# Substitutions in a minibinder against an HxlR family transcriptional regulator

The target was an HxlR family transcriptional regulator: MDDDLHVAHEAIRLCAQRWTLEILTALGQRPMRFSELLREIQPAPSSKSLNDALRRLRDGGLVHHTDDAGAGTYSLTAAGTHLLPLLSSFMREMRRWSDTYRDGCAQPTAADTGPA

The starting minibinder was: MKKRKLTKEDRKYLQEMQDYFEKRIEELEKEVEETGSEKVKSKLMDTYLDAAIFHLYFYFNYRN

Structure prediction before any mutation:
């Protein structure tokens, strides 16, 4: 496998997983315990799904779990802190590029009711 | 950037597609582990891409 594509594949794989963006959003506000994440994310994941998603994000270097002061909390790493702003910038620039040089794009069919 | 509000029909569609991608990815990941097939690995990567684009699109363009 090409080394240049490996980095892109890992990012795509993480964003493909359910709950990644929701977890990053929640932890971007503040560190949270597992039970707080279950309540913050809507609609709520199962405990198994949330645990699996947190494990993937820890393995991917985006989330850290600490048991300081007897309370297990999850928080973003530096990489996790920067991923959503990076994705937001990418999505914004792609929309700008498309508006400048292309007519619309095919979009998922759910309630495509207006321009971006 | 103004995000669009999800309708009830949008929420149903969104949940159905998220459930579909989650199930499909799980199936393909198991098949890769069982077979090691390069064709299945390629299909899994295509599915990851579709799912990632779907999640990014709805996250950045819609609000609850």
């Amino acid at each position: 496998m090409d080394d240049d594509l490996h980095v892109a594949h890992e990012a795509i794989r993480l964003c493909a997983q359910r709950w990644t963006l929701e977890i990053l959003t929640a932890l971007g506000q503040r560190p949270m315990r597992f039970s707080e994440l279950l309540r913050e994310i809507q609609p709520a994941p199962s405990s198994k799904s949330l645990n699996d998603a947190l494990r993937r994000l820890r393995d991917g270097g985006l989330v850290h779990h600490t048991d300081d002061a007897g309370a297990g909390t999850y928080s973003l790493t530096a990489a996790g802190t920067h991923l959503l702003p990076l994705l937001s910038s990418f999505m914004r620039e792609m929309r700008r590029w498309s508006d400048t040089y292309r007519d619309g794009c095919a979009q998922p069919t759910a309630a495509d009711t207006g321009p971006a | 950037m103004k995000k669009r509000k999800l309708t009830k029909e949008d929420r149903k569609y969104l949940q159905e597609m998220q459930d579909y991608f989650e199930k499909r990815i799980e199936e393909l990941e198991k098949e890769v582990e069982e077979t090691g097939s390069e064709k299945v690995k390629s299909k899994l990567m295509d599915t990851y891409l579709d799912a990632a684009i779907f999640h990014l699109y709805f996250y950045f363009n819609y609000r609850n």

All structures and effects described here were computed, and none was confirmed by experiment.

## L56R

Applied to the starting design, the first incumbent, L56R was predicted to disfavor binding. Leu56, on the binder's second helix, had nestled against the target's Leu21, Leu87 and Met91. With arginine there, the binder could not be placed reliably on the target. The likely problem was the cost of burying a charge among nonpolar side chains, and leucine stayed.

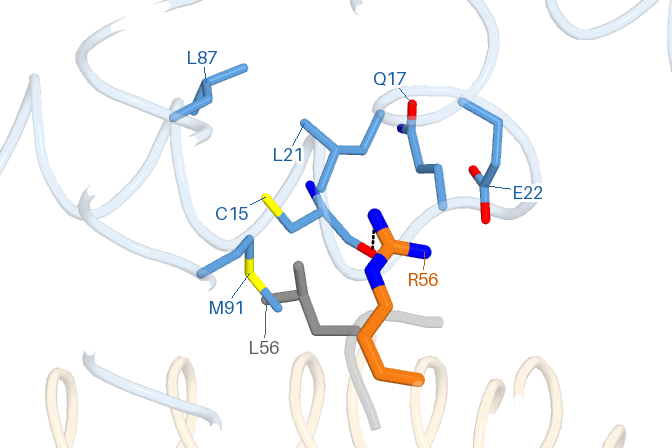
L56R, with the old side chain in gray, the new one in orange and target residues, including Leu21, Leu87 and Met91, in blue. Each close-up shows one of several predicted models, with close polar atoms joined by dashes; the text counts only contacts that most of the models share.

## F60V

The takeaway for F60V was that predicted binding deteriorated. The binder's Phe60, a helical turn beyond Leu56, had covered the target's Leu87, Ser88 and Met91. The valine variant gave no trustworthy binding arrangement. Valine is much shorter and less comfortable in a helix, so it probably could not stand in for the ring.

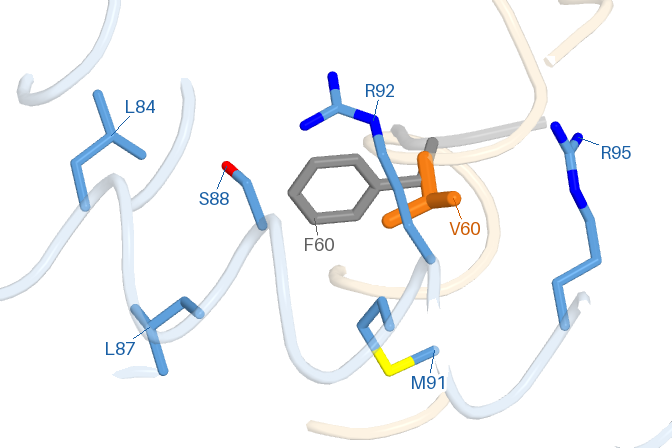
F60V beside the target's Leu84, Leu87, Ser88 and Met91.

## Y59H

The complex bearing Y59H was predicted to be tighter than the incumbent's, and the substitution was carried forward. On the binder's second helix, Tyr59 had leaned on the target's Leu21 and Thr25 and hydrogen-bonded to the latter. Histidine kept the Leu21 contact and the hydrogen bond but no longer pressed against Thr25. A smaller polar ring may have made the same bond with less crowding.

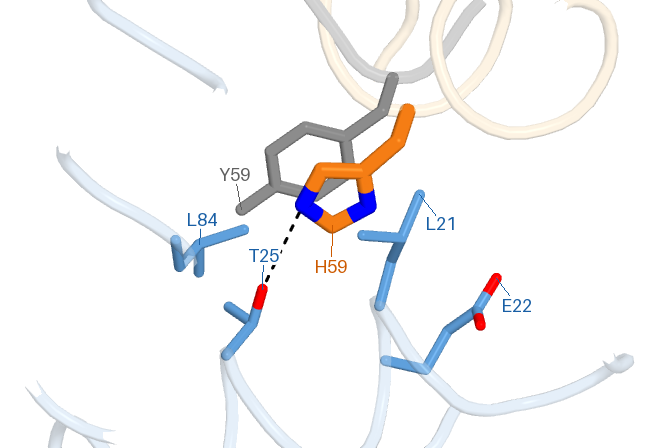
Y59H with the target's Leu21, Glu22, Thr25 and Leu84.

## Y13H and I53S

Once Y13H and I53S were introduced, the design became a weaker binder in the prediction. Neither binder position, 13 on the first helix or 53 on the second, touched the target consistently before or after, so the contacts did not explain the loss. Removing hydrophobic bulk might have unsettled the binder's own fold. Neither substitution was kept.

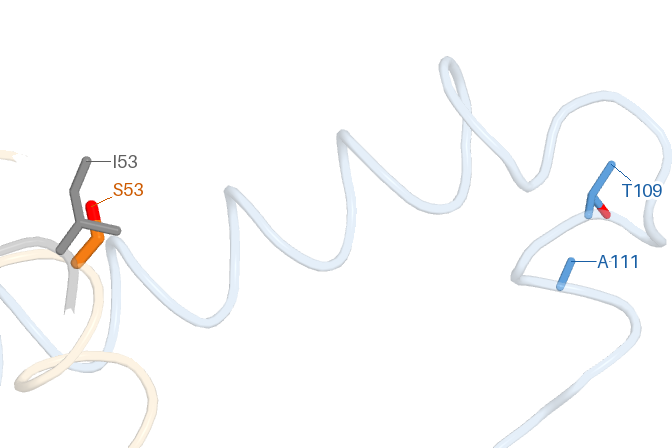
I53S with the target's Thr109 and Ala111.

## I25V and A52S

In the variant with I25V and A52S, the modelled association with the target was far weaker than in the incumbent. The binder's Ile25, on the first helix, had only grazed the target's Ala16 and Gln17, while its Ala52, on the second, sat directly against the target's Cys15 and Ala16. No dependable complex emerged afterwards. A hydroxyl in that snug, largely nonpolar spot was a plausible cause, although the two substitutions were not separated.

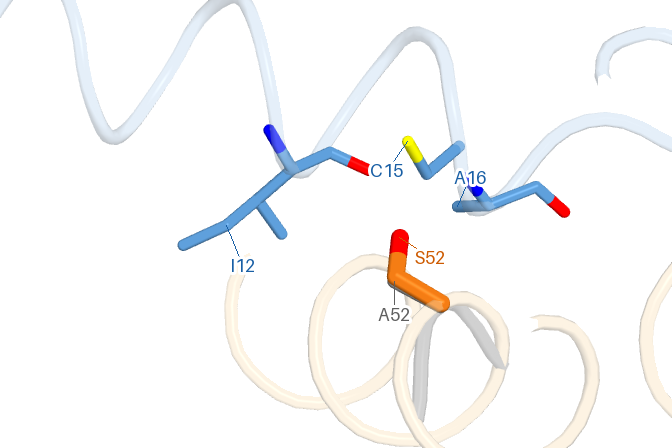
A52S laid onto the incumbent's pose, next to the target's Ile12, Cys15 and Ala16.

## A52L and F60H

Applied to the incumbent, A52L and F60H together disfavored predicted binding. Leucine at binder position 52 kept the target's Cys15 and Ala16 and also reached Ile12. Histidine at 60 held on to the target's Met91 and picked up Arg92, but let go of Leu84, Leu87 and Ser88. The binder's His55 also lost its hydrogen bond to the target's Cys15 backbone. The reduced hydrophobic coverage at 60 may have outweighed anything leucine offered.

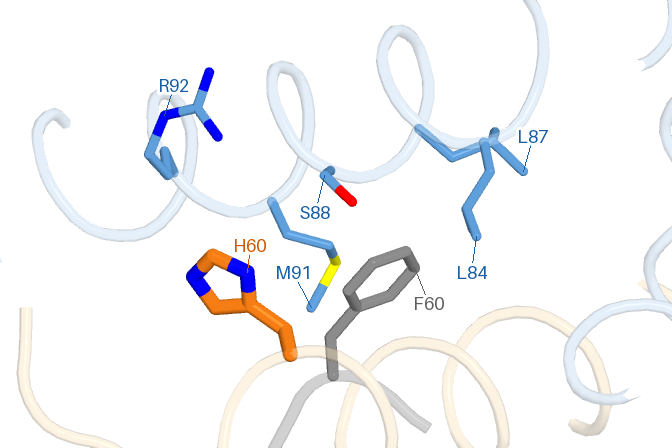
F60H among the target's Leu84, Leu87, Ser88, Met91 and Arg92.

## Q18E and Y48D

For Q18E with Y48D, the upshot was that computed binding deteriorated sharply. The binder's Gln18, on the first helix, had touched and hydrogen-bonded to the target's Arg18. Its Tyr48, on the second, had lain across the target's Arg13 and Ala16. The variant's placement was too uncertain to read contacts from. Acids near arginines look attractive on paper, but aspartate cannot supply the broad surface of a ring, which may have mattered more here.

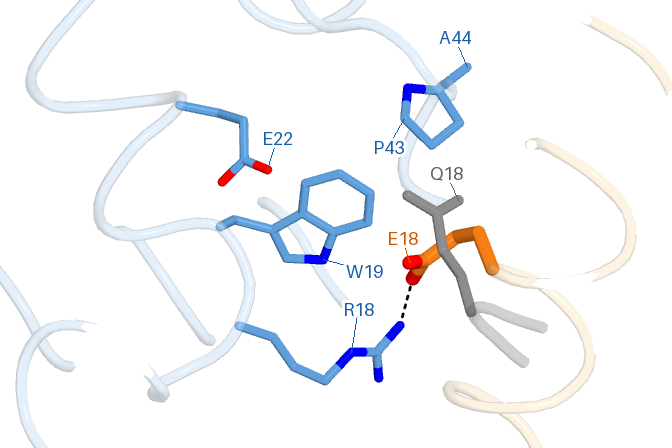
Q18E near the target's Arg18, Trp19 and Glu22.

## A52M and I53F

The complex with A52M and I53F was expected to be tighter than the incumbent's, and both were kept. The binder's Met52 touched the target's Ile12 and Cys15, where alanine had touched Cys15 and Ala16. Next door, Phe53 reached the target's Phe90 and Met91, whereas isoleucine had had no regular partner. The larger nonpolar side chains apparently let this part of the helix engage both target patches, enough to offset losing the hydrogen bond from binder His55 to the target's Cys15 backbone. The credit belonged to the pair.

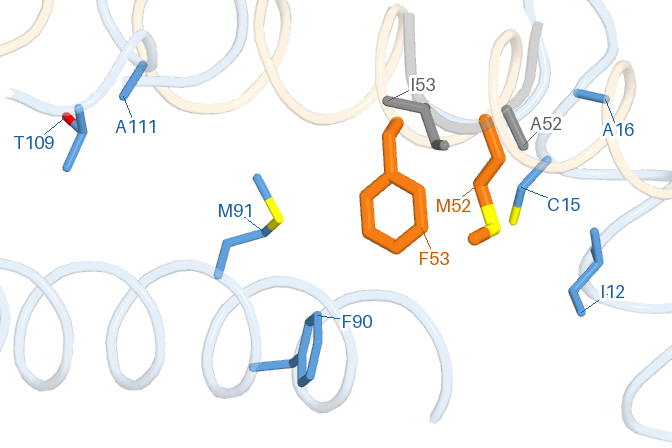
A52M and I53F with the target's Ile12, Cys15, Ala16, Phe90 and Met91.

## Q15E and N61Y

With Q15E and N61Y introduced, the design became a tighter predicted binder and took over as incumbent. At binder position 15, glutamate gave up glutamine's hydrogen bond to the target's Arg18 and only brushed that residue. Near the end of the second helix, Asn61 had hydrogen-bonded to the target's Arg95. Tyrosine instead rested on the target's Met91 and Arg95 and bonded to the Met91 backbone. That added packing seemed the likelier source of the gain, which came even though the binder's Arg4 now sat near the like-charged Arg95.

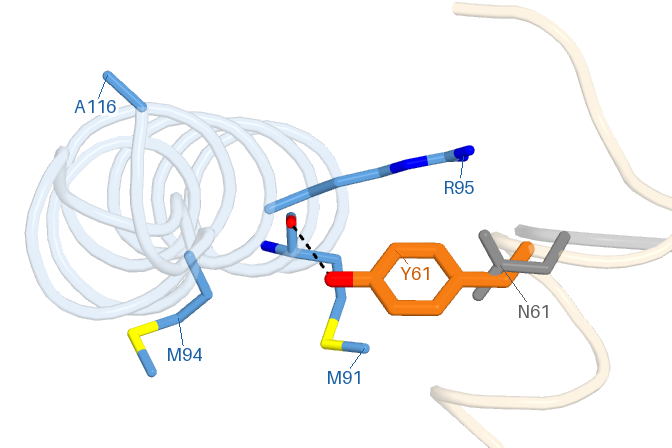
N61Y beside the target's Met91, Met94 and Arg95.

## E15W and M45Y

In the variant with E15W and M45Y, the predicted hold on the target was weaker than the incumbent's. The binder's Trp15 settled against the target's Arg18 and Pro43, but its Tyr45 lost the contacts methionine had made with the target's His9 and Ile12. The target's Arg18 also traded a hydrogen bond with binder Gln18 for a salt bridge with binder Glu22. The gains on the first helix apparently did not make up for losing a flexible hydrophobic contact on the second.

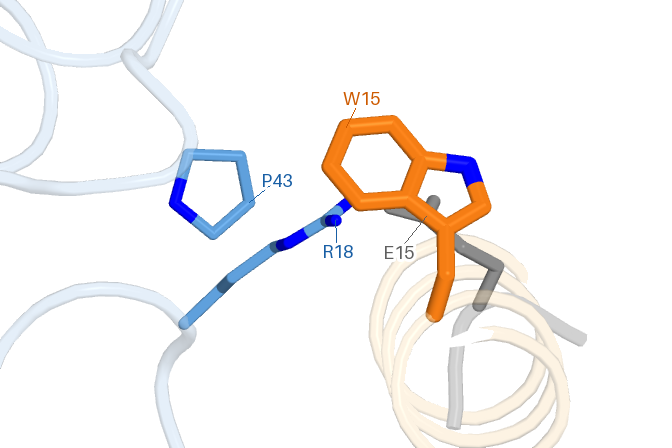
E15W with the target's Arg18 and Pro43.

## H55F

Applied to the incumbent, H55F was computed to disfavor binding. The binder's His55, on the second helix, had touched the target's Ala16 and hydrogen-bonded to its backbone. Phenylalanine spread further, over Ala16 and the target's loop residues Gln17 and Arg18, but its ring cannot make that bond. The binder's Arg4 also stopped crowding the target's Arg95, yet the variant still fell behind, suggesting that a polar ring mattered more at 55 than extra surface.

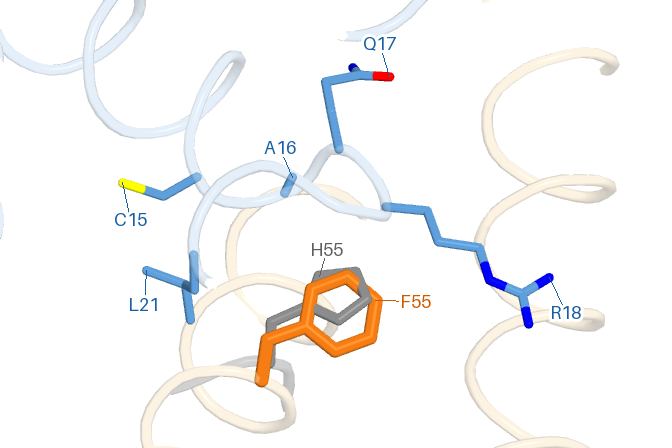
H55F near the target's Ala16, Gln17 and Arg18.

## I25V and N64T

The takeaway for I25V with N64T was a decline in predicted binding. The binder's Val25 still skimmed the target's Gln17 but no longer reached Ala16. At the binder's C-terminus, threonine lost the hydrogen bond that Asn64 had made to the target's Gln42 backbone. The binder's His55 regained a bond to the target's Cys15 backbone while losing its packing against Ala16. Several small losses may have added up, and neither substitution could be blamed alone.

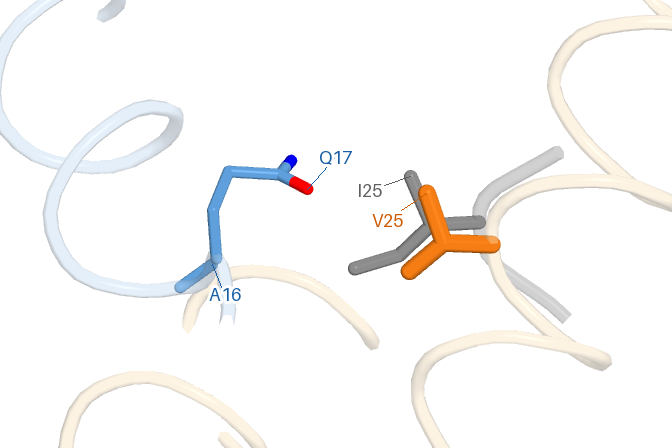
I25V next to the target's Ala16 and Gln17.

## F60L

The complex bearing F60L was predicted to be looser than the incumbent's. Leucine retained the target's Ser88 and Met91 but fell short of Leu84 and Leu87. The neighboring binder residue, Tyr61, also lost both its packing and its hydrogen bond with Met91. New contacts from the binder's Phe53 and His59 did not compensate. Being hydrophobic was evidently not enough at 60, where the reach of the phenyl ring seemed to count.

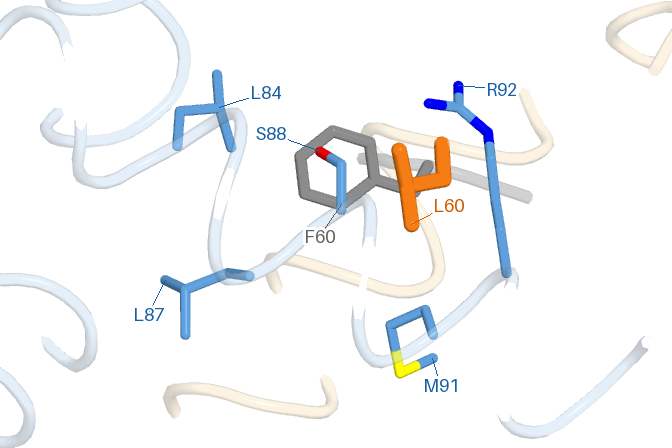
F60L among the target's Leu84, Leu87, Ser88 and Met91.

## R4Y and L14K

Once R4Y and L14K were introduced, the design became a tighter binder in the model, and both were carried forward. In the binder's N-terminal loop, Arg4 had put a positive charge close to the target's Arg95. Tyrosine lay against that arginine instead, plausibly turning a repulsion into a useful contact. Binder position 14 had no lasting target contact as either leucine or lysine, so its share was unknown.

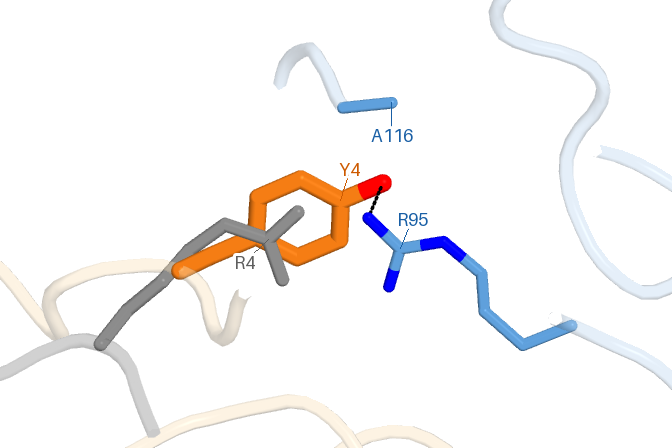
R4Y with the target's Arg95 and Ala116.

## H59F and Y61N

In the variant with H59F and Y61N, computed binding was weaker than in the incumbent. The binder's Phe59 touched the target's Leu21, Thr25 and Leu84 but gave up the hydrogen bond to Thr25. Returning to asparagine at 61 left a hydrogen bond to the target's Arg95, without tyrosine's packing or its bond to the Met91 backbone. The binder's Lys2 and Tyr4 came away from Arg95 too, hinting that Tyr61 had helped organize that corner. Either substitution could have contributed.

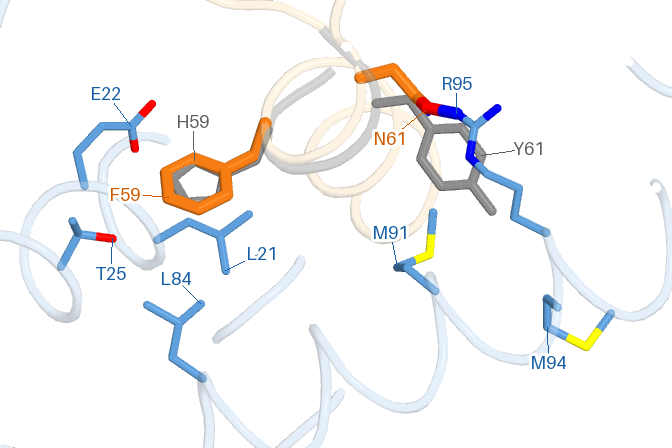
H59F and Y61N with the target's Leu21, Thr25, Leu84, Met91 and Arg95.

## M52D

Applied to the incumbent, M52D was predicted to disfavor binding severely. The binder's Met52 had been tucked against the target's Ile12 and Cys15, and with aspartate no convincing bound arrangement was found. A carboxylate there would probably have had to shed its water with no charged partner in return. This single substitution strengthened the case that position 52 needed to be nonpolar.

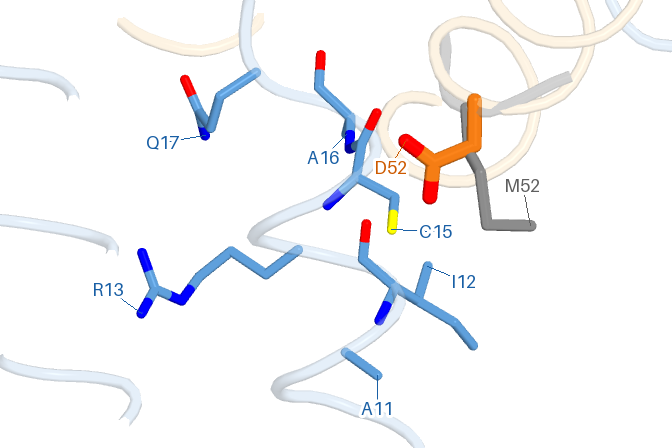
M52D laid onto the incumbent's pose, near the target's Ile12, Cys15 and Ala16.

## Y48W and Y62H

For Y48W with Y62H, the result was that modelled binding deteriorated. The binder's Trp48 met the target's Arg13 and Ala16 just as tyrosine had, and position 62, in the binder's C-terminal loop, had no consistent partner either way. The binder's Met45 and His59 even gained packing against the target's Ile12 and Thr25, respectively. The contacts therefore offered no clear explanation.

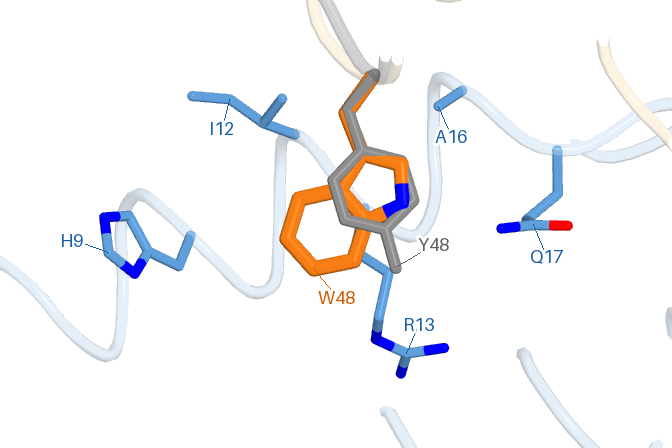
Y48W beside the target's His9, Ile12, Arg13 and Ala16.

## F54I and F60N

The complex with F54I and F60N was expected to be looser than the incumbent's. Binder position 54 made no stable target contact before or after. The binder's Asn60 touched and hydrogen-bonded to the target's Ser88 but abandoned Leu84, Leu87 and Met91. The whole binder shifted, gaining some packing elsewhere while its Lys2 and Tyr4 lost the target's Arg95 and its Gln18 lost the hydrogen bond to the target's Arg18. This fitted an anchoring role for Phe60, though F54I may also have mattered.

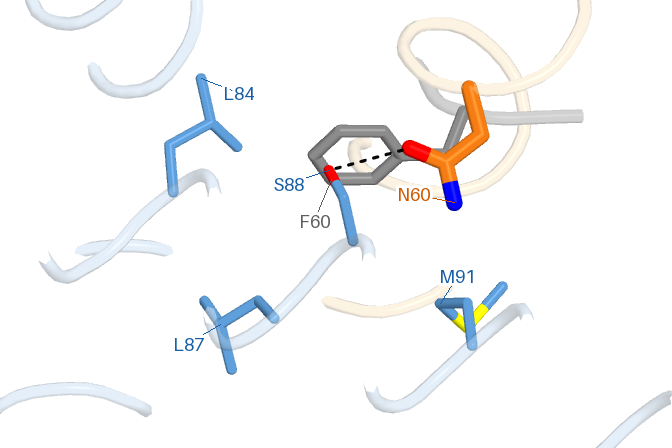
F60N with the target's Leu84, Leu87, Ser88 and Met91.

## Y4L and F53H

With Y4L and F53H introduced, the design became a far weaker predicted binder. The binder's Tyr4 had rested on the target's Arg95 and its Phe53 on the target's Phe90, and neither replacement found a lasting partner. Despite new packing by the binder's His55 and His59, its Met1, Lys2 and Leu56 lost contacts with the target's Arg92, Arg95 and Met91, respectively. Together the substitutions seemed to loosen the grip along that target helix.

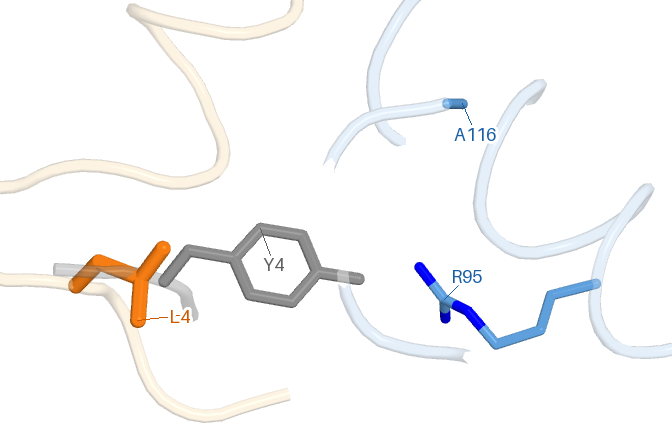
Y4L near the target's Arg95 and Ala116.

## The final design and what the predictions favored

The best design carried R4Y, L14K, Q15E, A52M, I53F, Y59H and N61Y. It was predicted to bind far better than the start, with a confidently modelled interface.

Its sequence was: MKKYKLTKEDRKYKEEMQDYFEKRIEELEKEVEETGSEKVKSKLMDTYLDAMFFHLYFHFYYRN

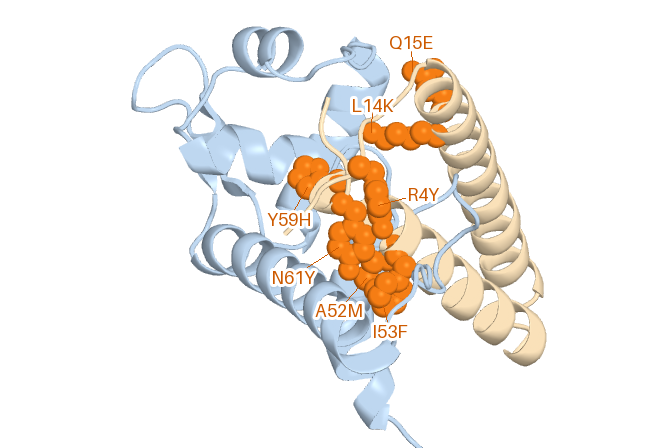
The whole final complex, with the target in pale blue, the binder in pale orange and side chains that differ from the start as orange spheres.

The predictions favored a binder whose second helix presented a nonpolar core. Met52 met the target's Ile12 and Cys15, Phe53 its Phe90, Leu56 its Leu21, Leu87 and Met91, and Phe60 its helical face from Leu84 to Met91. The binder's Met45, Tyr48, Leu49 and Ala51 extended that surface along the target helix running from His9 to Ala16.

Around the core, they favored rings that could also hydrogen-bond: binder His55 to the target's Ala16 backbone, His59 to its Thr25, and Tyr61 to its Met91 and Arg95 backbone. The target's Arg95 appeared to prefer tyrosine over another arginine at binder position 4, while the target's Arg18 paired with the binder's Gln18 and Asp19. The support for binder Tyr4, Phe53 and Tyr61 came from paired substitutions, and Lys14 and Glu15 may simply have been passengers.

The predictions argued against charge at binder positions 52 and 56, against smaller or more polar replacements for Phe60, and against giving up the hydrogen bond at 55. Less directly, they also disfavored polar residues at 53 and aspartate at 48. Extra bulk tended to be favored where it reached new packing surface while leaving these anchors in place.